User: The target is the KH type-2 domain of small ribosomal subunit protein uS3 from Opitutus terrae.

Target sequence: IREKLMEKLKQASVPRIFIERASNRVRVKIYTARPGIVIGRKGQEIEKIKEELAKLTGKEILLDIQEVK

Starting minibinder: SEEIVLLLAILAALFIALISEEDTIEIDFPAEDEDEAYDKALSLMSKYKSKAEDKDLAKEVEKVVTKRMKKIMNDQ

Predicted starting complex, target first:
Amino acid sequence: IREKLMEKLKQASVPRIFIERASNRVRVKIYTARPGIVIGRKGQEIEKIKEELAKLTGKEILLDIQEVK
Amino acid sequence: SEEIVLLLAILAALFIALISEEDTIEIDFPAEDEDEAYDKALSLMSKYKSKAEDKDLAKEVEKVVTKRMKKIMNDQ
Repeated sequence: IREKLMEKLKQASVPRIFIERASNRVRVKIYTARPGIVIGRKGQEIEKIKEELAKLTGKEILLDIQEVK
Repeated sequence: SEEIVLLLAILAALFIALISEEDTIEIDFPAEDEDEAYDKALSLMSKYKSKAEDKDLAKEVEKVVTKRMKKIMNDQ
């Protein structure tokens, strides 16, 4: 229970997502305590998915990951 | 894992951004673990898919996003 409570306190730092749409472009801003997750190999996979979705939809996709302090 | 939760949040956000007609959308993505995050991502995507103007496009985008979500869960 004590261990679980400490995990909940850390996880209370939930990602917040803001989406702004314009004409032919979408901007996805994500605020997280741990932005470094998207730098490594997983970030490269996300860029590949972004490119695939951009081709499928014909839209420009801007993905912006910001640190929350 | 915090990495998986963030990745699932990103994938759900991309789906919603591409199929929604709303000019701005704000979403909090609270989840205690990967399974909860996965279920939340599916729930959000289903909600926005049901409102989509272009249902065929929404299904195509859903296929791409869901395939990646499953891979993320299996790779842990």

All structures and effects of edits here are computed predictions, not measurements.

Is the variant with A13I, E26K, F29I and D33L a better binder than the starting design?

Reply: No, it is predicted to be far poorer. On the binder's strand, E26 rests against target F18, whereas K26 puts a positive charge near target R16, probably repelling it. Binder position 29 also loses its backbone hydrogen bond to target P15. The larger I13 reaches target I19, but the start remains the running best.

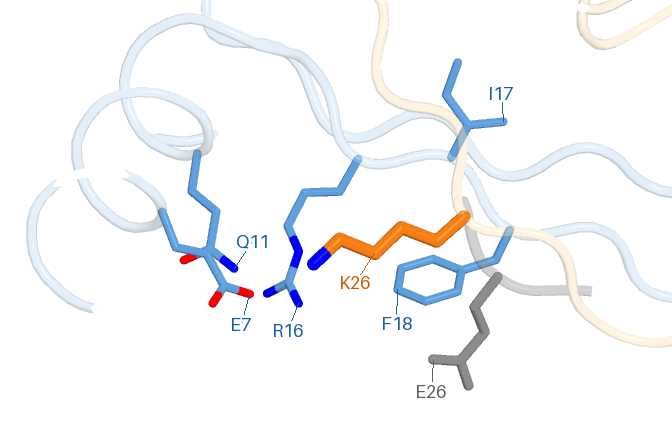
Binder edit E26K, with the old side chain gray and the new one orange, near target R16, I17 and F18 in blue. Dashes in these pictures mark polar contacts in a single prediction; the text goes by what most predictions agree on, which may be fewer bonds.

User: Could A31G, E32L and V61I weaken the interaction with the target?

Reply: Yes, weaker binding is predicted. In the binder's third helix, I61 sits more snugly against target L53 and T57, but neighbouring binder V65 loses L53. Binder F29 loses its hydrogen bond to target P15, perhaps because the nearby glycine loosens the loop.

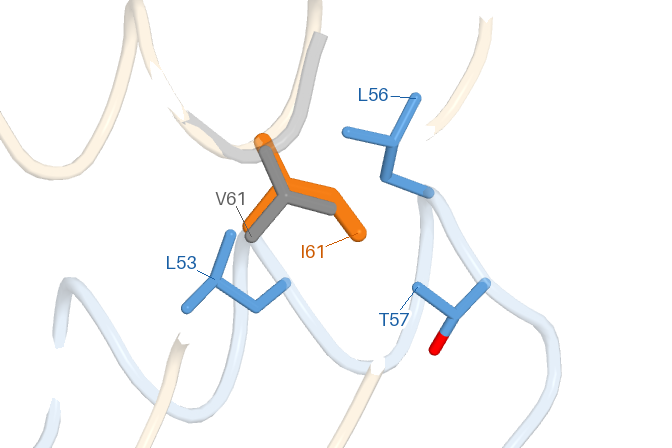
Binder edit V61I beside target L53, L56 and T57.

User: How do L6Y, L7V, I27S and L57F alter recognition of the target?

Reply: Predicted recognition worsens. In the binder's first helix, Y6 gains a hydrogen bond to the backbone of target S13 but loses target V38. The other edited positions keep their partners, so the contacts offer little explanation.

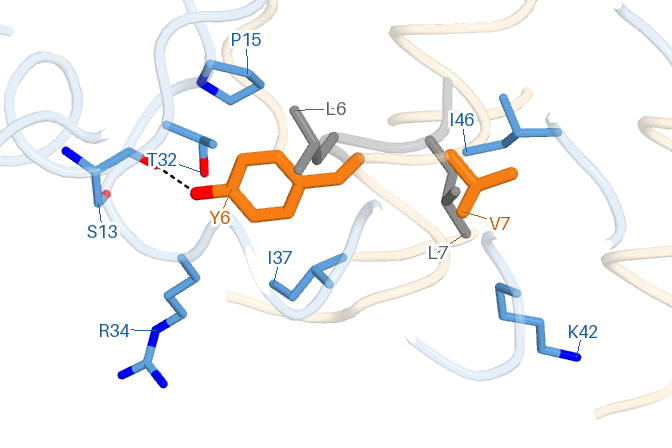
Binder edits L6Y and L7V among target S13, P15, T32, I37, K42 and I46.

User: Do I4V, I10T, E21P and E26P make this a weaker binder?

Reply: Yes, it is modelled as weaker. Binder T10 keeps target I30 and I46 but lacks isoleucine's reach to L63 and I65. The backbone bond from binder F29 to target P15 also disappears, possibly because proline at 26 distorts the strand. No single edit can be blamed.

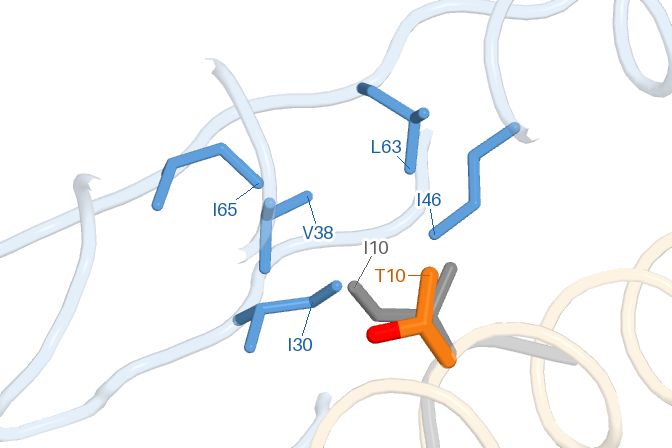
Binder edit I10T among target I30, I46, L63 and I65.

User: Can I order A13N, D23R, L57I and V64A without worrying about losing binding?

Reply: No, binding is expected to drop sharply. In the binder's third helix, A64 only grazes target E52 and L53, and I57 draws back from target T57. Binder N13 sets a polar amide against hydrophobic target I17, a plausible further cost.

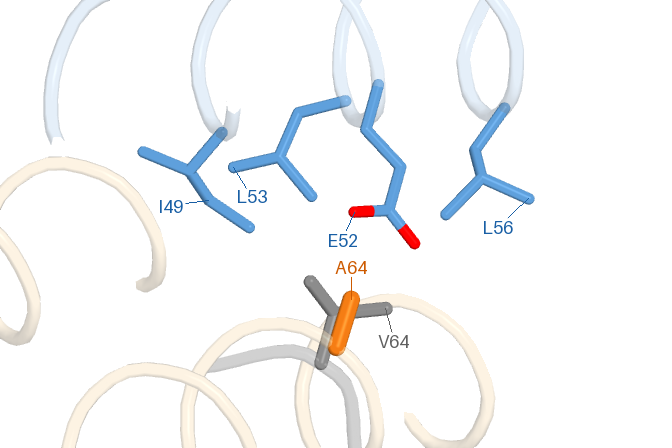
Binder edit V64A facing target I49, E52, L53 and L56.

User: Is the variant with S20A, D23P and I72F a better binder than the running best?

Reply: Yes, it is predicted to bind better and becomes the running best. Binder I72 has no lasting contact, whereas F72 reaches from the third helix to target K42, E45, I46 and I49, plausibly burying more of that target helix. Binder A20 and P23 preserve the backbone bonds to target R21, and proline may steady their loop, so the credit could be shared.

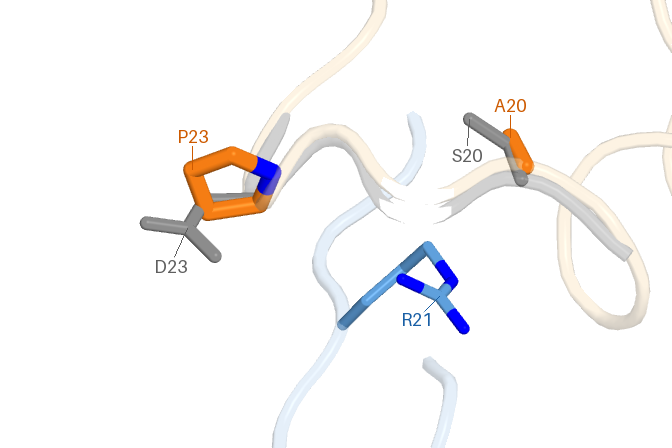
Binder edits D23P and S20A beside target R21.

User: Could L6Q, I16V and E32M weaken the interaction?

Reply: Yes, the prediction is a weaker interaction. Binder Q6 hydrogen-bonds to target T32 but gives up leucine's contact with P15, suggesting that this patch prefers nonpolar packing. Binder M32 forfeits a salt bridge to target K10, while V16 still touches target I19.

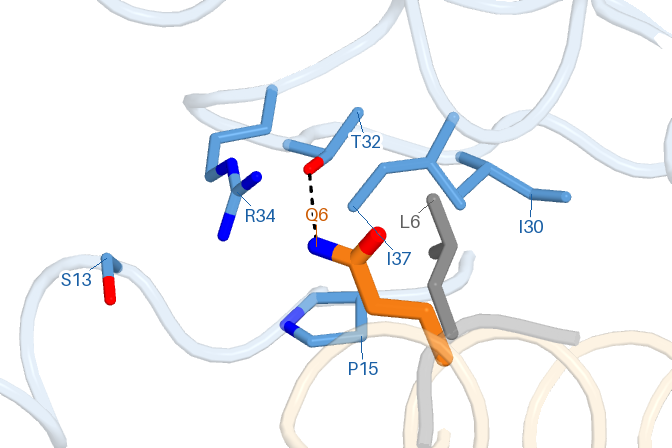
Binder edit L6Q near target P15, T32 and I37.

User: How do T24Y, L57E and E60K alter recognition?

Reply: Predicted recognition is about unchanged, so these edits are not kept. On the binder's strand, Y24 lies against target E20, which threonine only brushes. Binder E57 and K60 still meet target T57 and L56, respectively, suggesting that these positions tolerate charge.

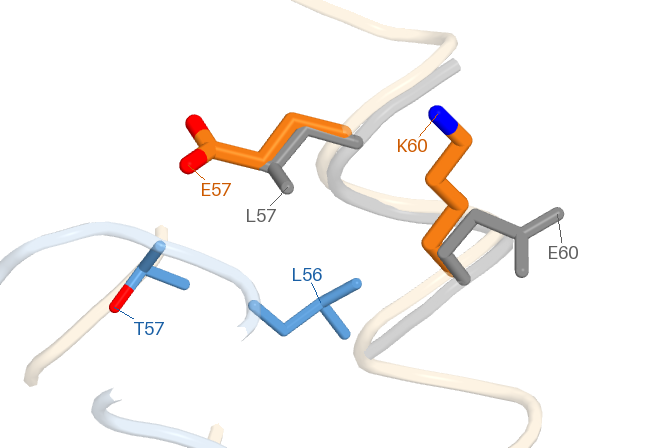
Binder edits L57E and E60K beside target L56 and T57.

User: Do P30N, R68K and K71Y make this a weaker binder?

Reply: No, computed binding is similar, and the running best stands. Binder K68 keeps the salt bridge to target E45 but loses the one to E52, and binder N30 loosens from target V14. New contact between binder Y71 and target E45 may compensate.

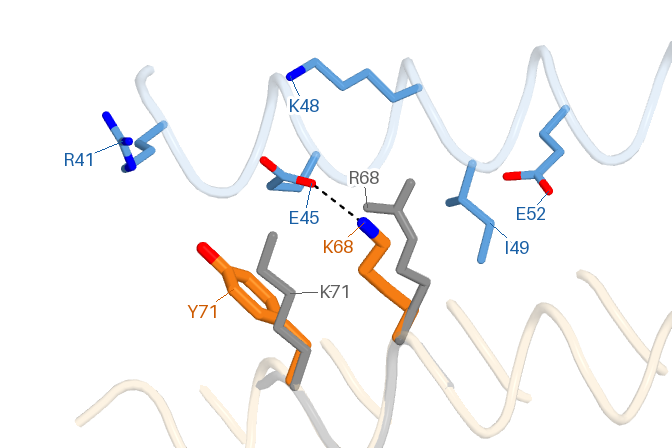
Binder edits R68K and K71Y facing target E45, I49 and E52.

User: Can I order L7S, I10T, T24Y and R68Q without losing binding?

Reply: Yes, binding is predicted to improve, making this the running best. The contacts do not readily explain why. Binder S7 largely lets go of target I37, K42 and I46, T10 loses target I65, and Q68 drops both salt bridges while keeping target I49. Binder Y24 does gain target F18 and E20. I10T also appears in an earlier, poorer variant, so a group's outcome is no verdict on each edit.

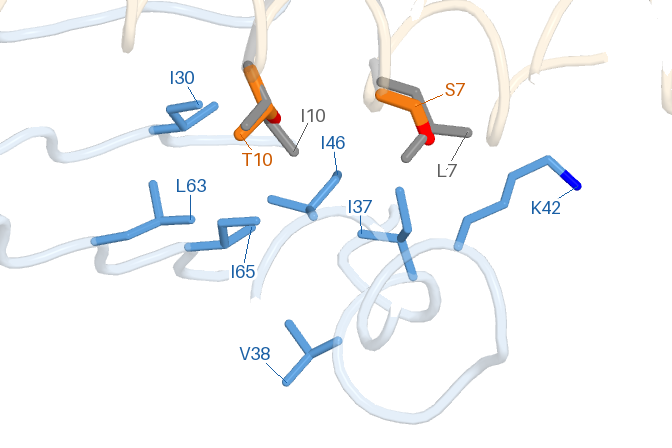
Binder edits I10T and L7S among target I30, I37, K42, I46, L63 and I65.

User: Could E2Q, L57K and F72N weaken the interaction?

Reply: Yes, they are expected to weaken it. Neutral binder Q2 cannot keep the salt bridge to target R34. Small, polar N72 touches only target K42, where phenylalanine also covers E45 and I46. Either loss could matter.

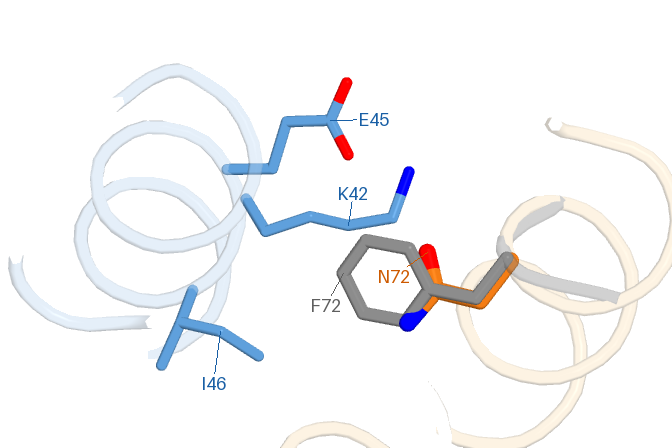
Binder edit F72N beside target K42, E45 and I46.

User: How do I4V, S50A and L57E alter recognition?

Reply: Modelled recognition holds level, and the edits are left behind. The shorter binder V4 retreats from target K42, position 50 stays off the interface, and E57 again preserves leucine's contact with target T57.

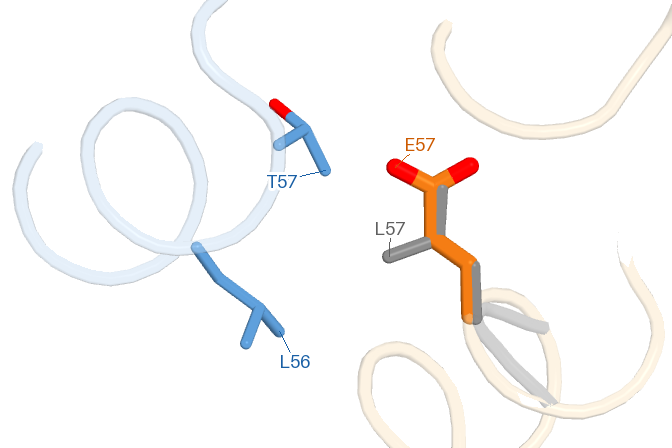
Binder edit L57E beside target L56 and T57.

User: Do A20L, Y24K and F72M make this a weaker binder?

Reply: Yes, it is predicted to be weaker. Binder K24 loses target F18 and E20, and M72 loses target E45, while L20 retains the backbone bond to target R21. Replacing two broad rings with flexible chains may reduce packing.

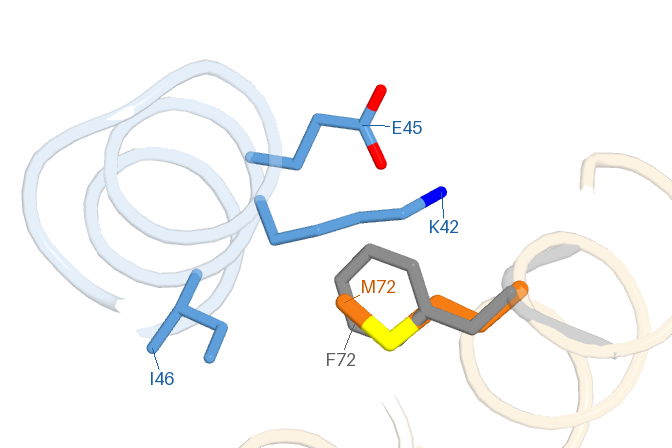
Binder edit F72M beside target K42, E45 and I46.

User: Can I order I16H, E21K and E22M without losing binding?

Reply: No, predicted binding falls steeply. In the binder's loop, E21 has a backbone bond to target R21, whereas K21 brings a like charge near that arginine. Binder H16 also places a more polar ring on hydrophobic target I19. Both look unfavorable.

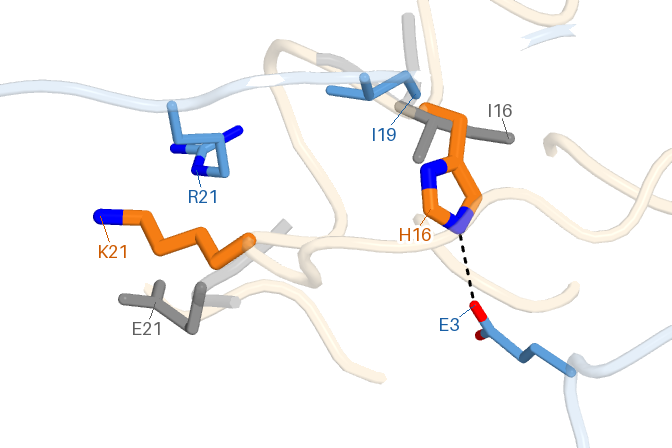
Binder edits I16H and E21K near target I19 and R21.

User: Is the variant with S7D, L11V, I25E and E60K better than the running best?

Reply: No, it is modelled as a much poorer binder. Binder E25 keeps the strand pairing with target I19 but presses a carboxylate against its nonpolar side chain, which is probably costly. Binder D7 brings another charge near target V38 and I46, and binder F72 loses target E45 and I46.

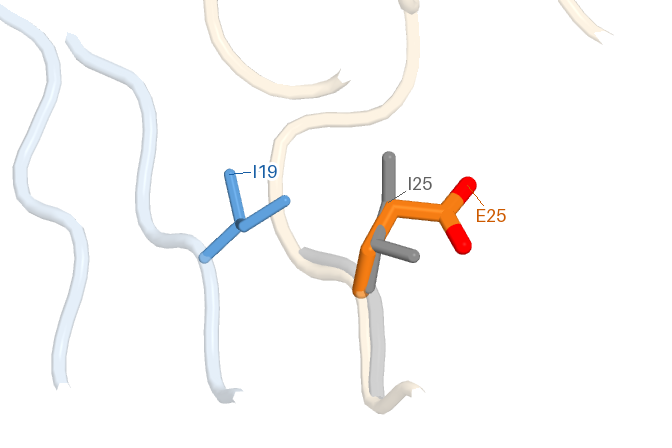
Binder edit I25E beside target I19.

User: Could Y24I, P30D and V64L weaken the interaction?

Reply: Unlikely; it is predicted to stay similar, leaving the running best in place. Binder L64 keeps target L53 but loses I49 and E52, and I24 gives up target F18 and E20, so the tyrosine seems dispensable. Binder L14 and V61 now meet target L53, perhaps compensating.

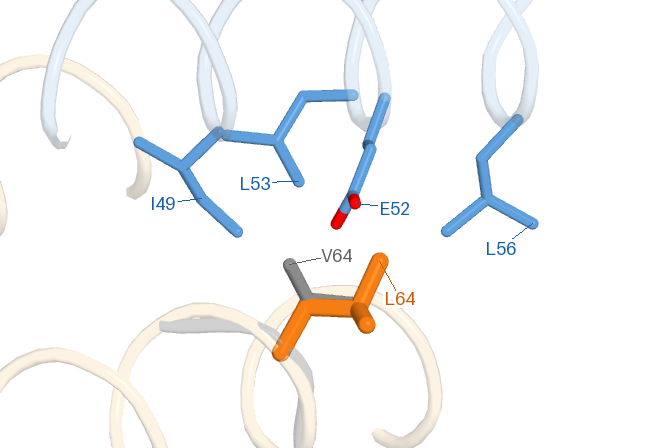
Binder edit V64L facing target I49, E52, L53 and L56.

User: How do T10D, E26W and V64K alter recognition?

Reply: Computed recognition worsens. Binder D10 loses target L63 and puts a charge against I30 and I46, likely harder to bury than threonine's hydroxyl. Binder K64 sets another charge on target L53. W26 spreads across target R16, F18 and Y31 but sacrifices a salt bridge to R16.

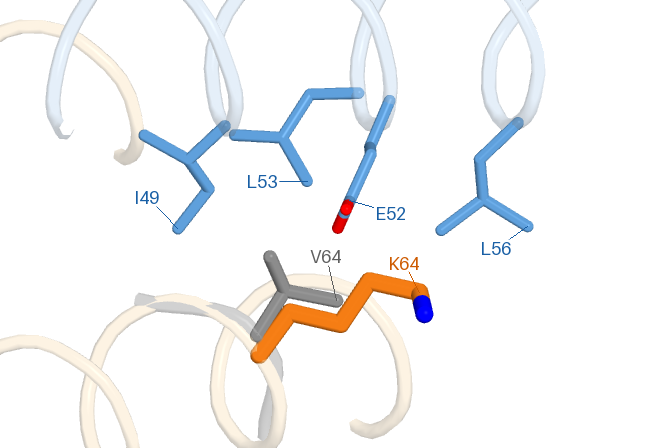
Binder edit V64K facing target I49, E52, L53 and L56.

User: Do D28Q, E34S and E60K make this a weaker binder?

Reply: No, it is predicted to be stronger and becomes the running best. The contacts leave this unexplained: binder Q28 loses the salt bridge to target R16, S34 lies off the interface in the second helix, and K60 touches target L56 as glutamate does.

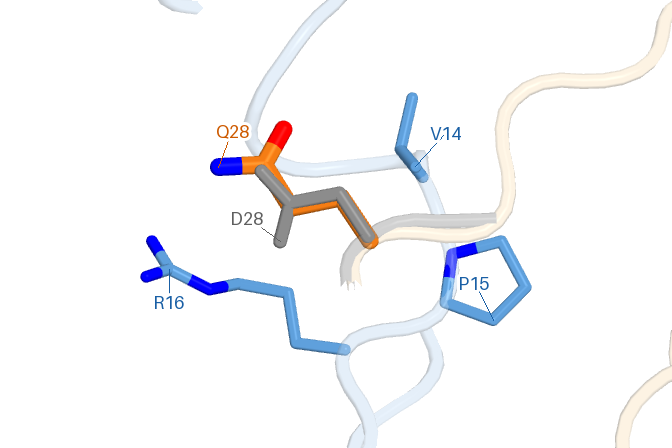
Binder edit D28Q near target V14, P15 and R16.

User: Which design is best overall?

Reply: The one carrying L7S, I10T, S20A, D23P, T24Y, D28Q, E34S, E60K, R68Q and I72F. It is predicted to bind far better than the start, with a confidently modelled interface.

Final sequence: SEEIVLSLATLAALFIALIAEEPYIEIQFPAEDSDEAYDKALSLMSKYKSKAEDKDLAKKVEKVVTKQMKKFMNDQ

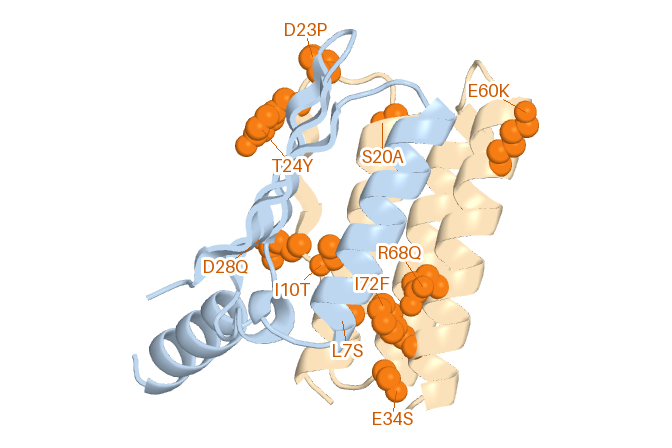
The final complex, with the target pale blue, the binder pale orange and side chains that differ from the start as orange spheres.

User: What does this target want from a binder?

Reply: The predictions favor backbone pairing along the target's strand edge, with binder P23, I25, I27 and F29 bonding to target R21, I19, I17 and P15. Beside this, they favor nonpolar side chains at binder positions 6, 11, 13, 16, 17, 18 and 25, covering target P15, I17, I19, V26, I49 and L53. Binder position 10 accepts isoleucine or threonine.

Against the target helix, they favor phenylalanine at binder position 72 and valine or leucine at 64. Binder E2 seems worth keeping opposite target R34, although the salt bridges from binder positions 28 and 68 appear expendable, and 57 and 60 tolerate charge.

Because the edits come in groups, each preference is an inference. The predictions disfavor lysine near target R16 or R21, shrinking binder positions 64 or 72, and charged or strongly polar side chains at binder positions 6, 10, 13, 16 and 25.